Side chain swaps in a nanobody against a phosphopantetheine attachment site

The target is a phosphopantetheine attachment site from Pseudonocardiaceae.

Target sequence: MPLQELEVSRIWADVIGIPEADADTNFFDLGGNSMLLLELINQLNEKLGIDTDVLMLLEHPTVAKLTSHVNSLDA

Starting nanobody, numbered sequentially along the chain: QVQLVESGGGLVQAGGSLRLSCAASGSIDRILIMGWYRQAPGKERELVAAILLYGSINYADSVKGRFTISRDNAKNTVYLQMNSLKPEDTAVYYCNFLIERYSGGRSYTYDYWGKGTPVTVSS

Every structure and every change in binding described here is predicted, not measured.

Problem: The starting binder has no reliable predicted pose, so its CDR2 residue S56 has no contacts to speak of. Does S56K do anything to binding at all?

Solution: Yes, it is predicted to strengthen it greatly. The binder now settles on the target, with K56 forming a salt bridge to target D29. Lysine has both the reach and the positive charge that serine lacks, and the pairing probably helps fix the pose. This variant becomes the running best.

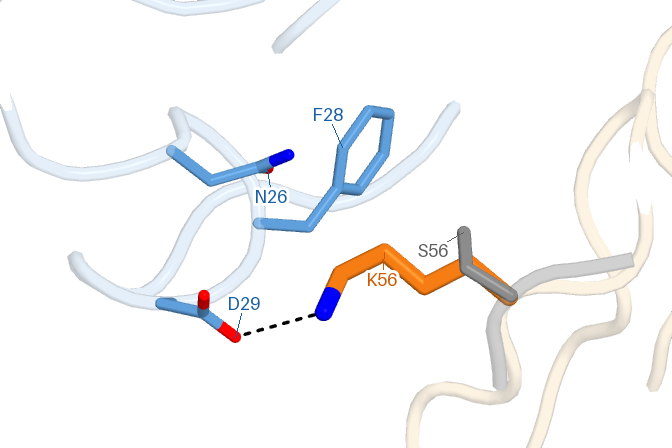
S56K near target N26, F28 and D29, with the old side chain in gray, the new one in orange and the target's residues in blue. Only one of the repeated predictions is pictured each time, with dashes for its possible hydrogen bonds; the description keeps to bonds found in a majority of the models.

Problem: In the binder's CDR3, L98 rests against target S34, L38 and V54. How is binding affected by L98N?

Solution: Very negatively, in the prediction, which no longer places the binder with any certainty. Asparagine is close to leucine in size, but its amide wants hydrogen bonds that the greasy side chains of L38 and V54 cannot supply, which is the likely problem. L98 stays.

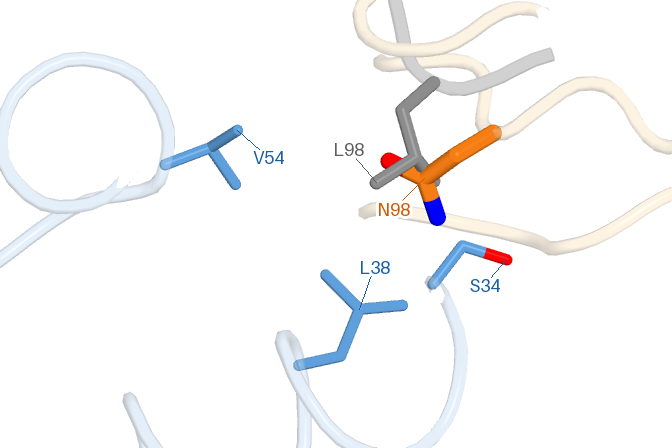
L98N beside target S34, L38 and V54.

Problem: Binder L53, in CDR2, lies against L58 on a target helix. Will the target be bound less tightly after L53D?

Solution: Yes, far less tightly, by prediction, and no dependable pose remains. The swap presumably gives up a hydrophobic contact and leaves a charge facing a leucine that cannot make up for the water it displaces. The running best keeps L53.

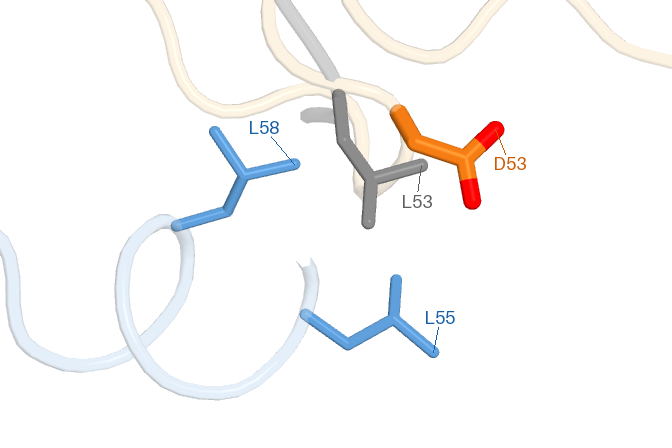
L53D beside target L55 and L58.

Problem: Binder K56 holds the salt bridge to target D29. What does K56I do to affinity for the target?

Solution: It sharply reduces the predicted affinity, and the pose becomes uncertain again, as it was with serine. Isoleucine offers hydrocarbon but nothing to pair with a carboxylate, which suggests that bulk alone does not explain lysine's benefit. K56 remains.

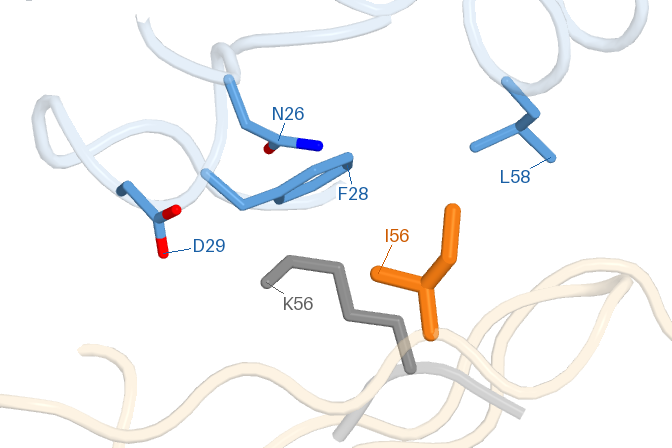
K56I with target N26, F28, D29 and L58.

Problem: Would K56N, which puts a neutral polar group in place of the binder's bridge to target D29, make the binder better?

Solution: Probably not; the prediction looks worse. A pose survives, but N56 only grazes target N26. Elsewhere, binder Y54 picks up target L55 while binder L98 loses target V54. Serine, isoleucine and asparagine all fall short here, pointing to lysine's combination of length and charge, so K56 is retained.

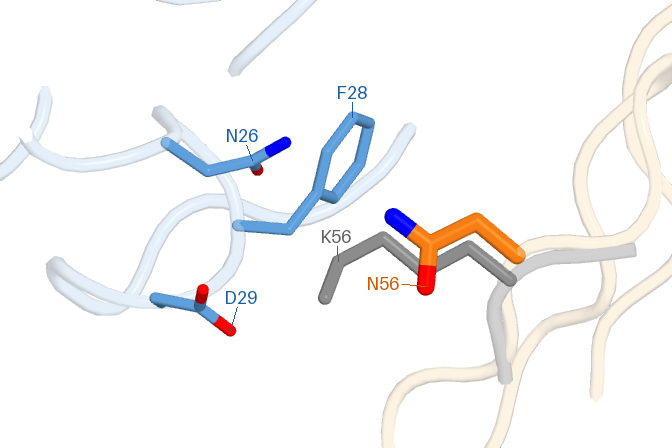
K56N with target N26, F28 and D29.

Problem: Binder L52, in CDR2, touches both F28 and L58 of the target. Does L52I do anything to binding?

Solution: Yes, it strengthens the predicted binding. I52 keeps F28 but no longer meets L58, so the contacts do not explain the gain. Isoleucine branches closer to the backbone, and that shape may simply sit more comfortably here. L52I joins S56K in the running best.

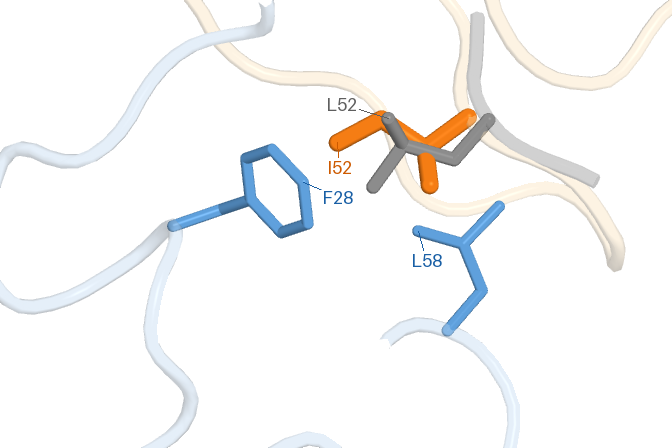
L52I beside target F28 and L58.

Problem: In CDR3, binder D111 leans on target L38. How is binding affected by the charge reversal D111R?

Solution: Negatively, according to the prediction. The binder adopts a different pose, in which R111 forms a salt bridge with target E59 and a hydrogen bond to the backbone of target L58. Those look attractive on their own, but they may come at the cost of a better overall fit. D111 stays.

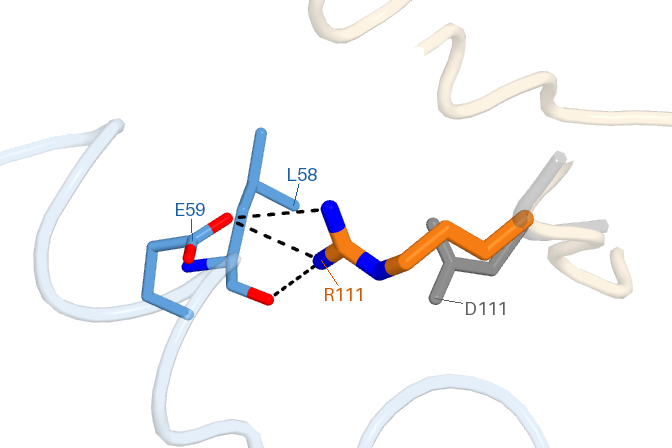
D111R with target L58 and E59, the old binder laid onto the new pose.

Problem: Binder I52 sits against the ring of target F28. Will the target be bound less tightly after I52F?

Solution: Yes, much less tightly, the prediction says, and it finds no convincing pose. Two aromatic rings can pair well, but only if there is room. With leucine workable and isoleucine better, the likely reading is a snug space that phenylalanine overfills. I52 is kept.

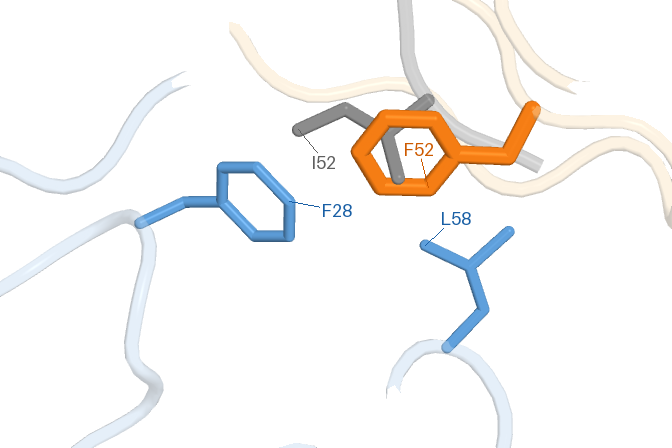
I52F beside target F28 and L58.

Problem: In CDR1, binder L32 contacts target V54. What does L32F do to affinity?

Solution: It raises the predicted affinity. F32 spreads across target V54, L55 and L58, a hydrophobic patch on one helix, although binder I33 loses target L58 and binder L98 loses target S34. The broad ring probably covers this patch better than leucine can. The running best is now S56K+L52I+L32F.

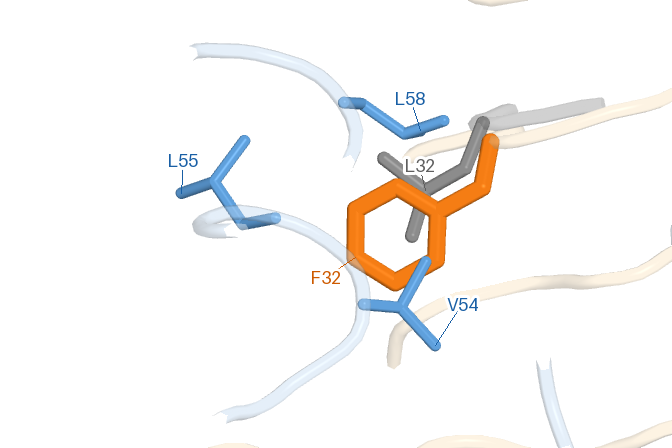
L32F against target V54, L55 and L58.

Problem: Binder R30, also in CDR1, lies along target L55. Would R30Y make the binder better?

Solution: Probably not; it is predicted to be far worse. Y30 makes no lasting contact with the target. Arginine's flexible hydrocarbon stem can drape over a leucine while its charged tip stays in water, and a rigid ring may be unable to follow that path. R30 stays.

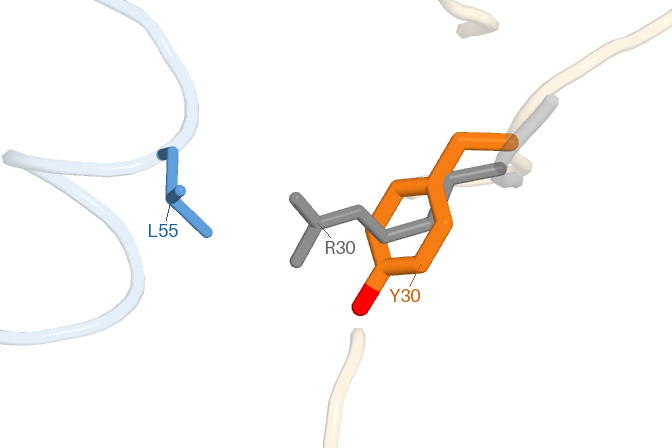
R30Y near target L55.

Problem: R30G removes the binder side chain that meets target L55 altogether. Does that do anything to binding?

Solution: Yes, it weakens the predicted binding, though less than tyrosine does. G30 also has no stable contact with the target. Both swaps lose L55, which suggests that this contact matters, and tyrosine's bulk may carry an extra cost. The running best holds on to R30.

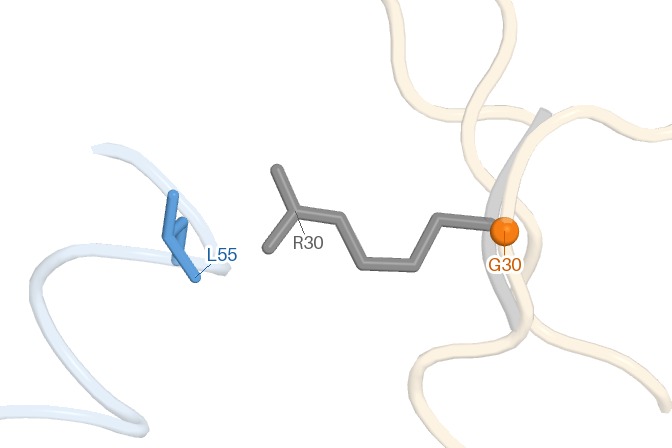
R30G near target L55.

Problem: Binder T109, in CDR3, nestles against target V54. How is binding affected by T109W?

Solution: Very negatively, as modelled, with no trustworthy pose left. Tryptophan could in principle bury more hydrophobic surface, but it is much larger than threonine and probably does not fit. T109 remains.

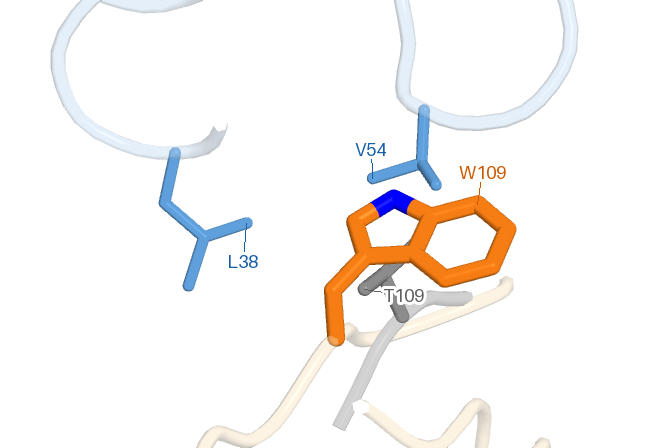
T109W near target L38 and V54.

Problem: T109D puts a small acidic side chain at the binder's same contact with target V54. Will the target be bound less tightly?

Solution: No, about equally tightly, by prediction. D109 still touches V54 and adds a hydrogen bond to its backbone, while binder Y37 gains hydrogen bonds to target N33 and the backbone of target M35. The added bonds bring no net gain, perhaps because they only offset the cost of taking polar groups out of water. Size seems to matter more than charge here, and the running best keeps T109.

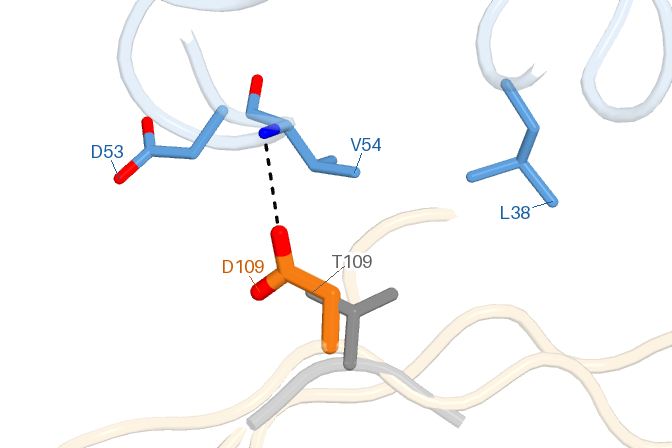
T109D with target L38, D53 and V54.

Problem: Binder L53 still supplies its CDR2 contact with target L58. What does L53P do to affinity?

Solution: It reduces the predicted affinity steeply, leaving the binder without a settled position. Proline is nonpolar, but it has little reach and constrains the loop's backbone. Since aspartate fares just as poorly, the shared cause may be the loss of leucine's projecting hydrophobic side chain. L53 is retained.

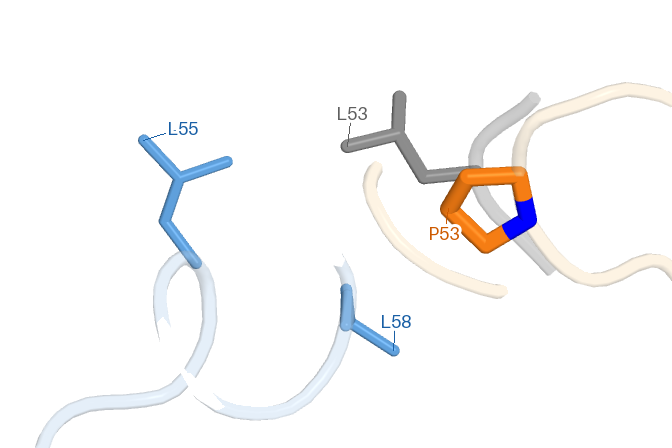
L53P beside target L55 and L58.

Problem: Binder F32 covers target V54, L55 and L58. Would F32Y make the binder better?

Solution: Probably not; predicted binding looks essentially unchanged. Y32 touches the same residues, so the ring appears to do the work, with the hydroxyl tolerated but unrewarded. F32 stays in the running best.

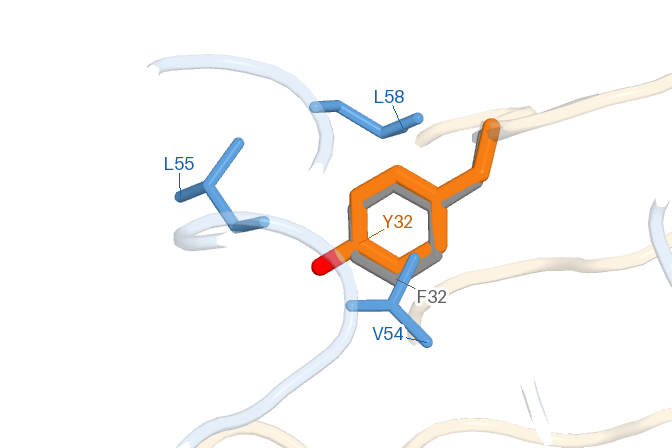
F32Y against target V54, L55 and L58.

Problem: Binder M34, in CDR1, has no consistent contact with the target. Does M34E do anything to binding at all?

Solution: Yes, it is predicted to strengthen it. E34 makes no consistent contact either, but binder Y37 gains a hydrogen bond to the backbone of target M35, and binder K56 now also rests on target F28. The effect is presumably indirect, perhaps a small shift in how the binder sits, and the contacts do not reveal its cause. M34E is carried into the running best.

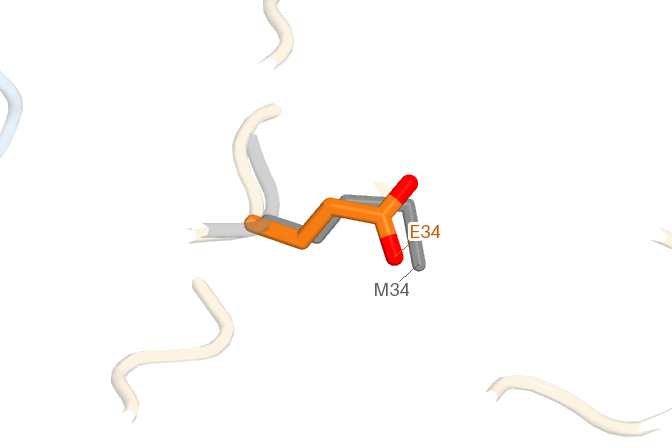
M34E, with no target residue close enough to be drawn.

The best design overall is S56K+L52I+L32F+M34E. Its predicted binding is far better than that of the starting nanobody, and its interface is modelled with confidence.

Final sequence: QVQLVESGGGLVQAGGSLRLSCAASGSIDRIFIEGWYRQAPGKERELVAAIILYGKINYADSVKGRFTISRDNAKNTVYLQMNSLKPEDTAVYYCNFLIERYSGGRSYTYDYWGKGTPVTVSS

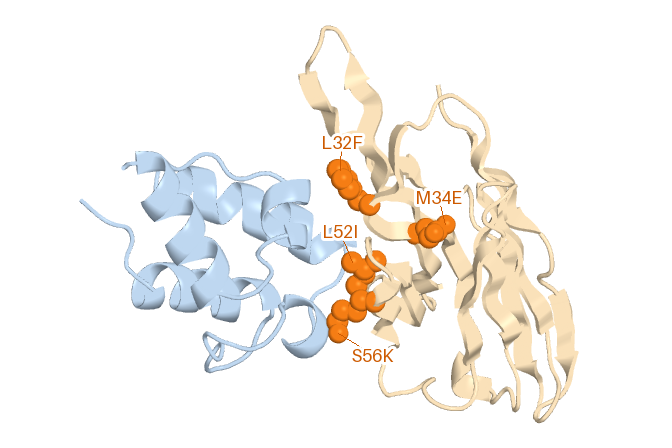
The whole final complex, with the target in pale blue, the binder in pale orange and the side chains that differ from the start as orange spheres.

So what does this target want from a binder? The predictions favor a charged anchor next to well-fitted hydrophobic contacts. The anchor is lysine at binder position 56, paired with target D29. Around the target's V54, L55 and L58, they favor an aromatic ring at binder position 32, leucine at 53 and 98, arginine at 30, and a small residue such as threonine or aspartate at 109. Target F28 is best met by isoleucine at binder position 52. Aspartate is preferred over arginine at 111, and glutamate over methionine at 34, the latter without direct contact.

The final model also has hydrogen bonds from binder Y37, N58 and N96 to the target's G32 to M35 stretch, and from binder Y54 to target E59, though no swap tests their importance.

The predictions argue against removing the lysine's charge, replacing the contact leucines with polar residues or proline, putting large rings at binder positions 30, 52 or 109, and stripping position 30 to glycine. They also warn against judging a swap by its new bonds alone: a salt bridge that arrives with a different pose can still leave the design worse off.